# Editing an antibody against a Streptomyces SH3 domain-containing protein

The target, an SH3 domain-containing protein from Streptomyces: MNTRSLTRVAATAAALAATVLIASPTAASAAPAAPRTAPARAALTSVYIWATGVNVRHDGADADCVFYPSRGTCPTVVATVSRTTAQAHCQREGETIRDSGYSNRWWTLVELADGRVGWVNNIYIQGGEKIAGVPDCSW

The starting antibody Fv, numbered sequentially along each chain: VH: QVQLVQSGAEVKKPGASVKVSCKAFGYTSTNKRIHWVRQAPGQGLEWVGWIRLNSGDTNYAQKFQGRVTMTRDTSISTAYMELSRLRSDDTAVYYCARLSFDVFGPTLQAYWGQGTMVTVSS VL: DIQMTQSPSSVSASVGDRVTIACRASQSTNGLRNWYQQRPGKAPQLLIYAADKLQSGVPSRFSGSGSGTDFTLTINSLQPEDFATYYCQQHYQGIWTFGGGTKLEIK

Computed backbone of the complex, before any changes:
């Protein structure tokens, strides 16, 4: 048999809500943390993909795709992007893409904000035939 | 780490067909190309073609077009090469092979099966 | 079609010699250029990839060079275990092309 207690607490506080619009974190998935013994990756060059509906192509660690980037050797579309910035790892000659009276044989290996990596033909990247500040691929 | 293991030696008569298997052990990836290369006794290496395990897409050397068929079974990570209308000059060791390259690590990895001897004798 | 012409077809050399093997492509490409060693009865083994990059575990007496149409494999200070056949290879647009091979005989 327990004793009962009655306590009423009424507290009314007028809350002034400062509405901070917090954009939902669109996770760019951070790349996995480097292993403790691994050196830090070099800083990448930012590039702008000016076109719409641009396929980003990669096929994992497939040598066929890596050494001659093309629609045929890299059939996997890992993303389709429009009017967006990406980080460029390197550039390399591959299939000449012809579009709207322009052509370009150079392809850039880009990393998207969410960490996905793939090839984009330089015809769709703001800049010249080769993109200034993007190194040649070391292979 | 990745290993390619091929089926055993075959003896066939002219006009028959042969089907060689290549099973991949190690990482389970079906988006890779498996290449086929043959070598007649005392001769050089000759590319036959490739199959992509995930899609079944193929590309055959022109010399073998119409006689070679490559297939796969993704459930057991196995590629197959079938050569039809065999002739004595199809006598060779048949290899399967794969190249892979990590763009963030500069090392190319080359994997070759042990080879399958196919003898075509009248 | 790209052809790979490899020379010489055979060479006889002494232990300690320098040997150079040449490979010429019929067209200049940015294709992957590899060198393989093959011992009798064995599958080919990768020595050099991307023209000049030494595969892990390959002795430093092996080196590769070249660009465009002309590529070479060099073996410095030839050893008895280097008796084998050597092949150049190009990987271009998914197609593999091999040179005719060079048989190296140690004399």
């Amino acid at each position: 048999m327990n004793t009962r207690s009655l306590t009423r607490v009424a507290a009314t506080a007028a809350a002034l809500a400062a509405t901070v619009l917090i954009a939902s974190p669109t996770a760019a998935s951070a790349a996995p943390a480097a292993p403790r013994t691994a050196p830090a990756r070099a800083a990448l060059t930012s590039v702008y993909i000016w076109a719409t509906g641009v396929n980003v192509r990669h096929d994992g660690a497939d040598a066929d795709c890596v050494f001659y980037p093309s629609r045929g050797t890299c059939p996997t579309v890992v993303a389709t992007v429009s009017r967006t910035t990406a980080q460029a790892h390197c550039q390399r000659e591959g299939e000449t893409i012809r579009d709207s009276g322009y052509s370009n044989r150079w392809w850039t290996l880009v990393e998207l904000a969410d960490g996905r990596v793939g090839w984009v033909n330089n015809i769709y990247i703001q800049g010249g035939e080769k993109i200034a500040g993007v190194p040649d691929c070391s292979w | 780490q990745v290993q390619l293991v091929q089926s055993g030696a075959e003896v066939k008569k002219p006009g028959a067909s042969v089907k060689v298997s290549c099973k991949a052990f190690g990482y389970t990836s079906t988006n890779k190309r498996i290449h086929w290369v043959r070598q007649a006794p005392g001769q050089g290496l000759e590319w036959v073609g490739w199959i992509r395990l995930n899609s079944g897409d193929t590309n055959y050397a022109q010399k073998f077009q119409g006689r070679v068929t490559m297939t796969r079974d993704t459930s057991i990570s196995t590629a197959y090469m079938e050569l039809s209308r065999l002739r004595s000059d199809d006598t060779a060791v048949y290899y399967c092979a794969r190249l892979s390259f990590d763009v963030f690590g500069p090392t190319l990895q080359a994997y070759w099966g042990q080879g399958t001897m196919v003898t075509v004798s009248s | 079609d790209i052809q790979m012409t490899q020379s010489p077809s055979s060479v006889s050399a002494s232990v300690g010699d320098r040997v150079t093997i040449a490979c010429r492509a019929s067209q200049s490409t940015n294709g992957l250029r590899n060198w393989y060693q093959q011992r009798p009865g064995k599958a080919p083994q990768l020595l050099i990839y991307a023209a000049d990059k030494l595969q892990s575990g390959v002795p430093s007496r092996f080196s590769g060079s070249g660009s465009g149409t002309d590529f070479t494999l060099t073996i410095n200070s030839l050893q008895p275990e280097d008796f084998a056949t050597y092949y150049c290879q190009q990987h271009y647009q998914g197609i593999w092309t091999f040179g005719g091979g060079t048989k190296l005989e140690i004399k």

All structures and outcomes here are computed rather than measured, so read every effect on binding as a prediction.

## Heavy R33Y and V103D

Together, heavy R33Y and V103D are predicted to weaken binding greatly, so the starting design remains the parent. In that parent, heavy Arg33 in CDR-H1 forms salt bridges with target Asp62 and Asp64, while heavy Val103 in CDR-H3 rests against target Val66, Leu109 and Trp139. The variant cannot be placed reliably on the target. Removing a positive charge beside acids and putting an acid in a hydrophobic patch could each be responsible.

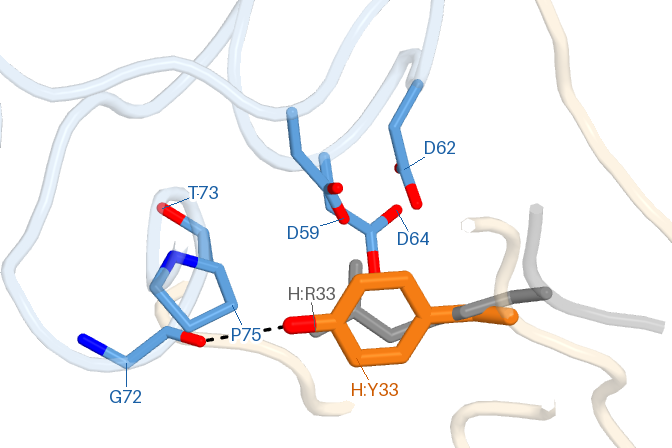
Heavy R33Y, with the old side chain gray, the new one orange, and target residues including Asp62 and Asp64 blue. Only one of the repeated predictions is pictured each time, with dashes for its possible hydrogen bonds; some don't hold up in repeat predictions, and the text doesn't count them.

## Heavy S100T

Predicted binding is stronger with heavy S100T, which is carried forward. Serine at this CDR-H3 position only grazes target Ala61 and Ala63, whereas threonine, with its extra methyl group, packs against Ala61. Hydrogen bonds also appear from heavy His35 to target Asp64, and from heavy Arg33 and Leu99 to the target backbone, although light Lys53 loses its own. Threonine may help seat the loop.

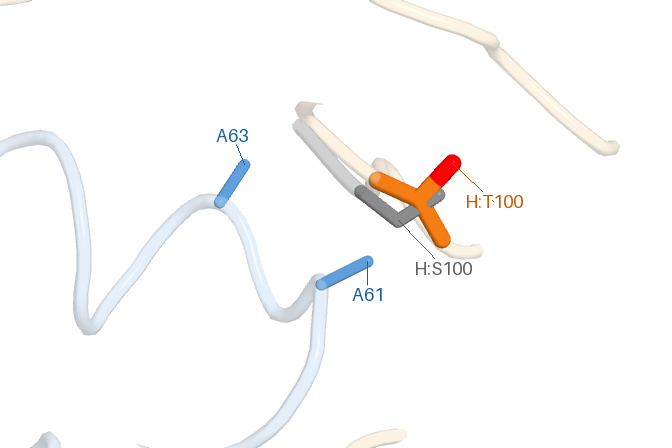
Heavy S100T beside target Ala61 and Ala63, with the old binder laid onto the new pose.

## Light Q93G

Light Q93G leaves predicted binding about the same, and the parent stays. The CDR-L3 glutamine lies against target Tyr68 and hydrogen-bonds to it, while glycine hardly reaches it. That contact apparently contributes little on balance.

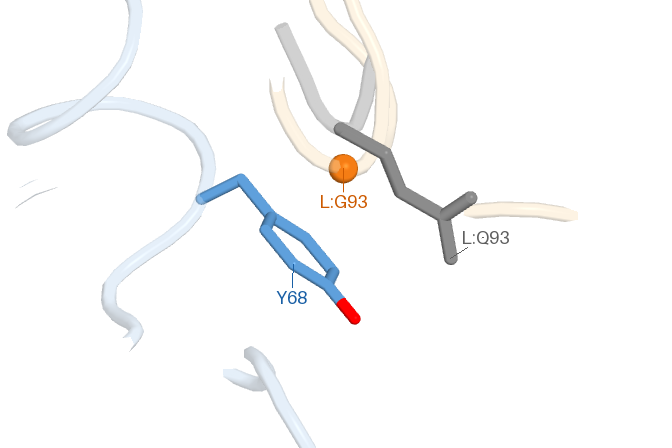
Light Q93G beside target Tyr68.

## Heavy R33K

The heavy R33K variant is expected to be a much stronger binder and becomes the parent. Lysine keeps the salt bridges to target Asp62 and Asp64, moves its packing from Asp64 to Asp62, and gives up a hydrogen bond to the backbone of target Thr73. Heavy Arg98 also replaces heavy Arg52 as a partner of target Asp62. Since the charge is unchanged, lysine's smaller tip may simply fit this acidic cluster better.

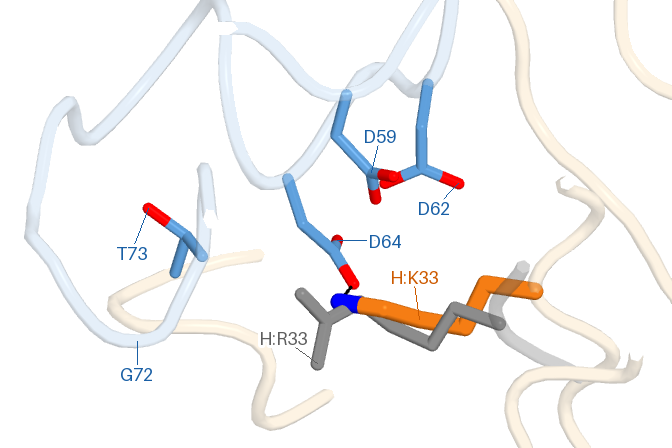
Heavy R33K among target Asp59, Asp62, Asp64 and Thr73.

## Heavy H35R

Heavy H35R is predicted to weaken binding and is dropped. In CDR-H1, histidine's hydrogen bond to target Asp64 gives way to salt bridges with Asp62 and Asp64, while heavy Arg98 loses its bridge to Asp62. Another large cation may crowd acids already paired with heavy Lys33.

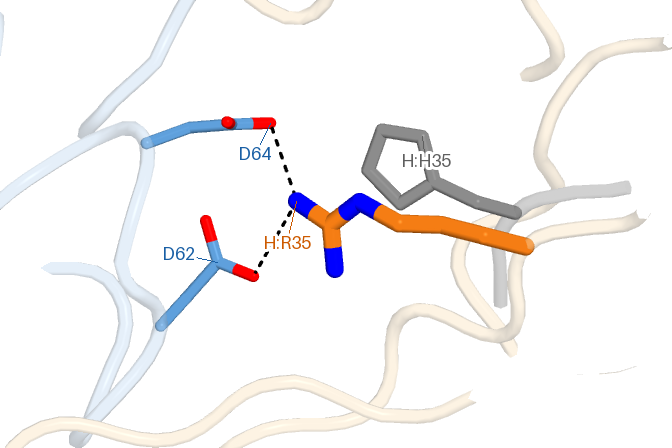
Heavy H35R with target Asp62 and Asp64.

## Heavy R98I

With heavy R98I, predicted binding is weaker, so the parent stands. Isoleucine at the base of CDR-H3 makes no lasting target contact, and arginine's salt bridge to target Asp62 passes to heavy Arg52. Hydrogen bonds from heavy His35 to target Asp64 and from heavy Leu99 to target Ala63 also vanish, suggesting that the branched side chain disturbs its neighbors.

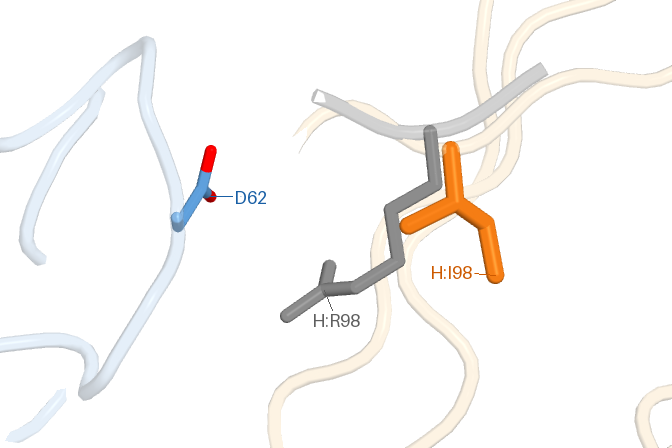
Heavy R98I near target Asp62.

## Heavy Q109S and light A50T

Combining heavy Q109S with light A50T is predicted to strengthen binding, and both join the parent. In CDR-L2, threonine packs against target Phe67, a helix residue that alanine only brushes. Heavy position 109 in CDR-H3 has no steady target contact before or after. The added packing plausibly helps, but the edits are not tested separately. The gain comes despite heavy Lys33 losing its bridge to target Asp62 and light Asn30 its hydrogen bond to target Glu93.

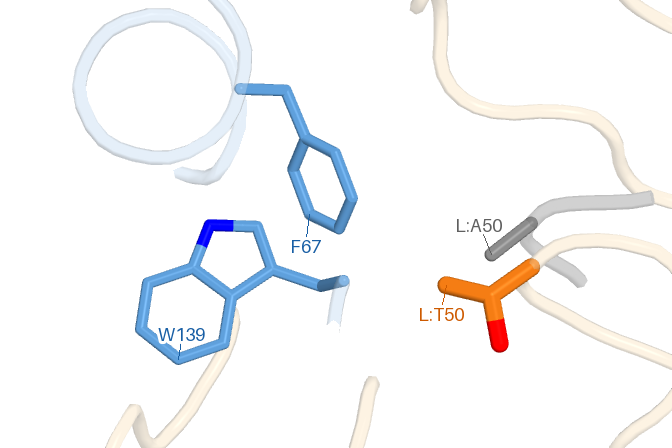
Light A50T with target Phe67 and Trp139.

## Light N30L and Y92F

A variant carrying light N30L and Y92F is expected to be a much weaker binder and is set aside. Leucine in CDR-L1 keeps the backbone hydrogen bond to target Arg92, but its packing moves from that residue to target Tyr68 and Glu93. Phenylalanine in CDR-L3 meets target Tyr68 as tyrosine does. Elsewhere, heavy His35 loses its bond to target Asp64. Both edits strip away polar groups, and either could carry the cost.

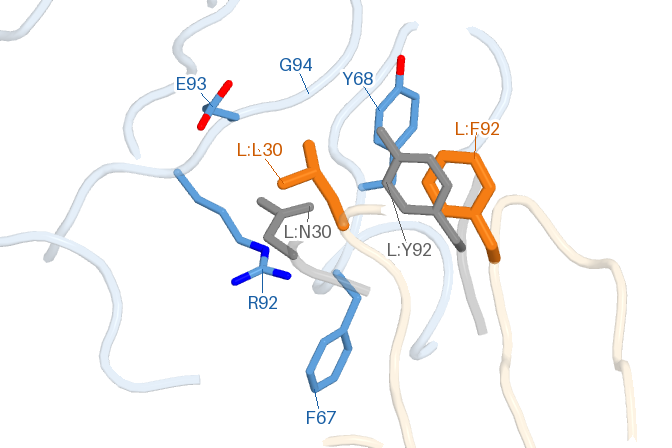
Light N30L and Y92F near target Tyr68, Arg92 and Glu93.

## Light Y92E and W96Y

Predicted binding is far weaker with light Y92E and W96Y, and neither CDR-L3 edit is kept. Light Glu92 abandons the packing against target Tyr68. Light Tyr96 hydrogen-bonds to target Asp64, which tryptophan scarcely touches, but heavy His35 loses that partner and the heavy chain's salt bridges rearrange. Adding negative charge near an acidic surface may hurt, though the pair cannot be disentangled.

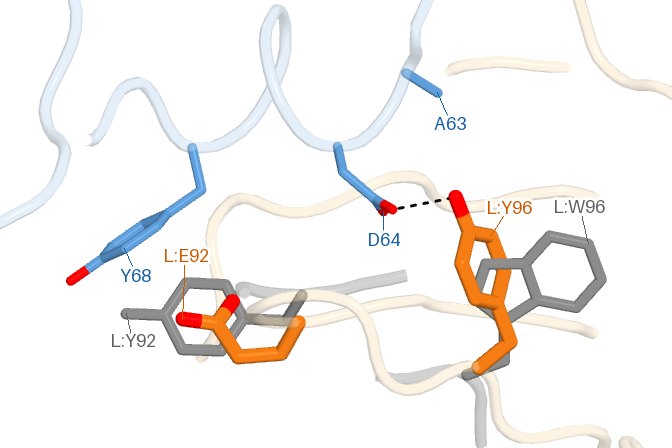
Light W96Y and Y92E with target Ala63, Asp64 and Tyr68.

## Heavy R52Y and light G94N

Heavy R52Y plus light G94N is predicted to weaken binding sharply, leaving the parent in place. Tyrosine in CDR-H2 still lies against target Pro75 but offers target Asp59 a neutral hydrogen bond instead of a salt bridge. Asparagine in CDR-L3 packs against target Asp64 and Thr73, where glycine makes little contact, and heavy Thr100 loses its packing with target Ala61. The lost charge or the loss of glycine's flexibility could outweigh the new contacts.

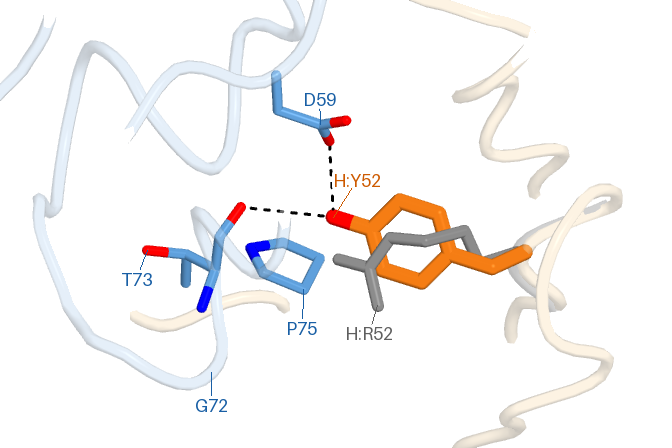
Heavy R52Y with target Asp59, Gly72, Thr73 and Pro75.

## Heavy R98G and light H91L

Heavy R98G with light H91L is expected to give a stronger binder, and this variant becomes the parent. Glycine surrenders the salt bridge to target Asp62, which heavy Lys33 takes up again. Leucine in CDR-L3 retains histidine's packing against target Ala63 and Asp64 without its hydrogen bond, and light Asn30 regains its bond to target Glu93. Neither edit can be credited alone, but heavy Arg98 is dispensable in this setting. Unlike heavy R98I, this variant preserves the hydrogen bonds of heavy His35 and Leu99.

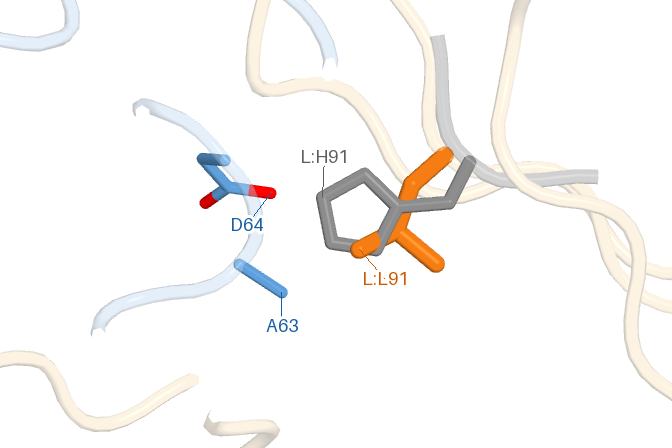
Light H91L beside target Ala63 and Asp64.

## Heavy T30L and V103W

Predicted binding is weaker after heavy T30L and V103W, so both are discarded. Position 30 in CDR-H1 loses its faint contact with target Gly60 and Ala61. Tryptophan keeps valine's contacts with target Leu109 and Trp139, leaves Val66, and reaches His89 and Val117. The pose shifts, with heavy Phe104 losing target His89 and heavy His35 its bond to target Asp64. The large ring may be competing with its neighbor for space.

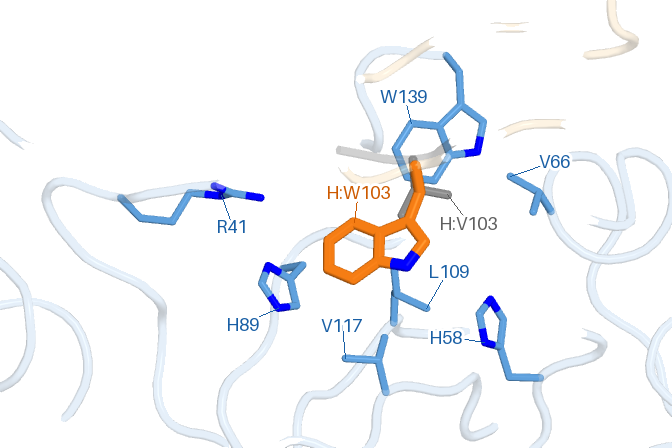
Heavy V103W among target Val66, His89, Leu109, Val117 and Trp139.

## Light Y92M

Light Y92M is predicted to weaken binding and is not retained. Methionine still contacts target Tyr68, but light Asn30 loses contacts with target Arg92 and Glu93, and light Leu91 comes away from target Ala63. A rigid tyrosine may support the surrounding loops better than a flexible chain.

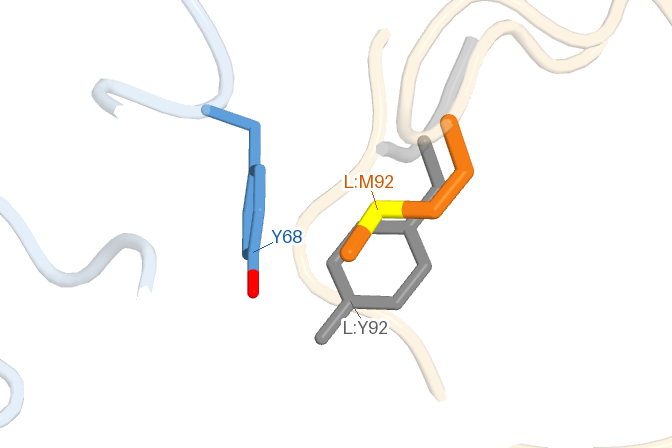
Light Y92M next to target Tyr68.

## Heavy L108Y

The heavy L108Y variant is expected to be a far weaker binder, so the parent is unchanged. Leucine in CDR-H3 only skims target Ala63, whereas tyrosine reaches target Phe67. Packing is lost between heavy Phe101 and target Ala63, heavy Val103 and target Leu109, and light Asn30 and target Arg92. The extra bulk may pry these contacts apart.

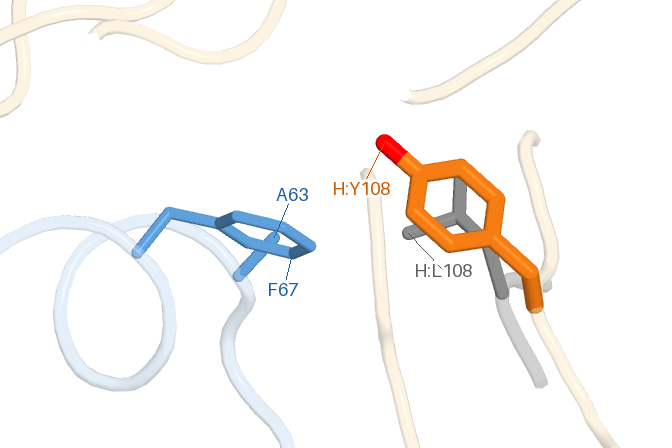
Heavy L108Y with target Ala63 and Phe67.

## Heavy F104R and light N30P

With heavy F104R and light N30P, predicted binding is much weaker, and neither is kept. The CDR-H3 phenylalanine covers target strand residues His89 and Val117, while arginine finds no stable partner. Proline keeps the backbone hydrogen bond to target Arg92 and lies against Glu93, but loses asparagine's packing with the former and hydrogen bond to the latter. Lost hydrophobic contact is a plausible cause, as is proline's constraint on CDR-L1.

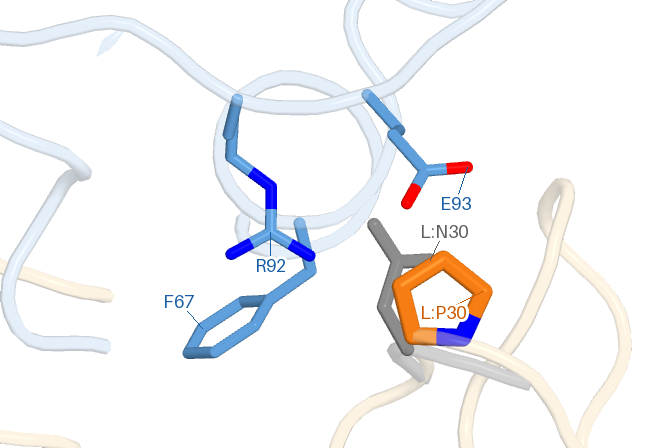
Light N30P near target Phe67, Arg92 and Glu93.

## The resulting design

The best design carries heavy R33K, R98G, S100T and Q109S with light A50T and H91L. It is expected to be a much stronger binder than the start, and its interface is modeled with confidence.

Its sequence: VH: QVQLVQSGAEVKKPGASVKVSCKAFGYTSTNKKIHWVRQAPGQGLEWVGWIRLNSGDTNYAQKFQGRVTMTRDTSISTAYMELSRLRSDDTAVYYCAGLTFDVFGPTLSAYWGQGTMVTVSS VL: DIQMTQSPSSVSASVGDRVTIACRASQSTNGLRNWYQQRPGKAPQLLIYTADKLQSGVPSRFSGSGSGTDFTLTINSLQPEDFATYYCQQLYQGIWTFGGGTKLEIK

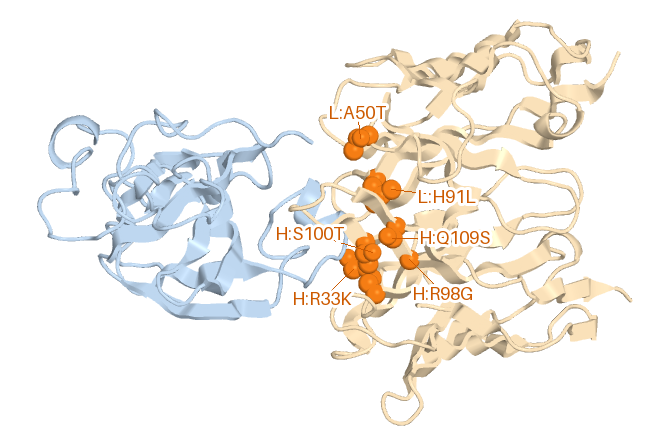
The final complex, with the target pale blue, the binder pale orange, and side chains that differ from the start as orange spheres.

## What this target wants from a binder

The predictions favor well-placed partners for target Asp59, Asp62 and Asp64: lysine at heavy 33, arginine at heavy 52 and a hydrogen-bonding histidine at heavy 35.

They also favor snug packing along CDR-H3. Heavy Thr100 meets target Ala61, heavy Phe101 and Val103 cover the hydrophobic surface around target Val66 and Trp139, and heavy Phe104 lies on target His89 and Val117. On the light chain, the favored design sets Leu32 and Thr50 against target Phe67, Leu91 against target Ala63, aromatic Tyr92 against target Tyr68, and polar Asn30 beside target Arg92 and Glu93. Light position 93 tolerates losing its side chain.

The predictions disfavor arginine at heavy 35, isoleucine at heavy 98, tyrosine at heavy 108 and methionine at light 92. Paired edits suggest, less certainly, avoiding charge at heavy 103 or 104, extra bulk at heavy 103, and loss of charge at heavy 33 or 52. Several variants add a contact yet are predicted to bind more weakly, so weigh each new contact against those it displaces.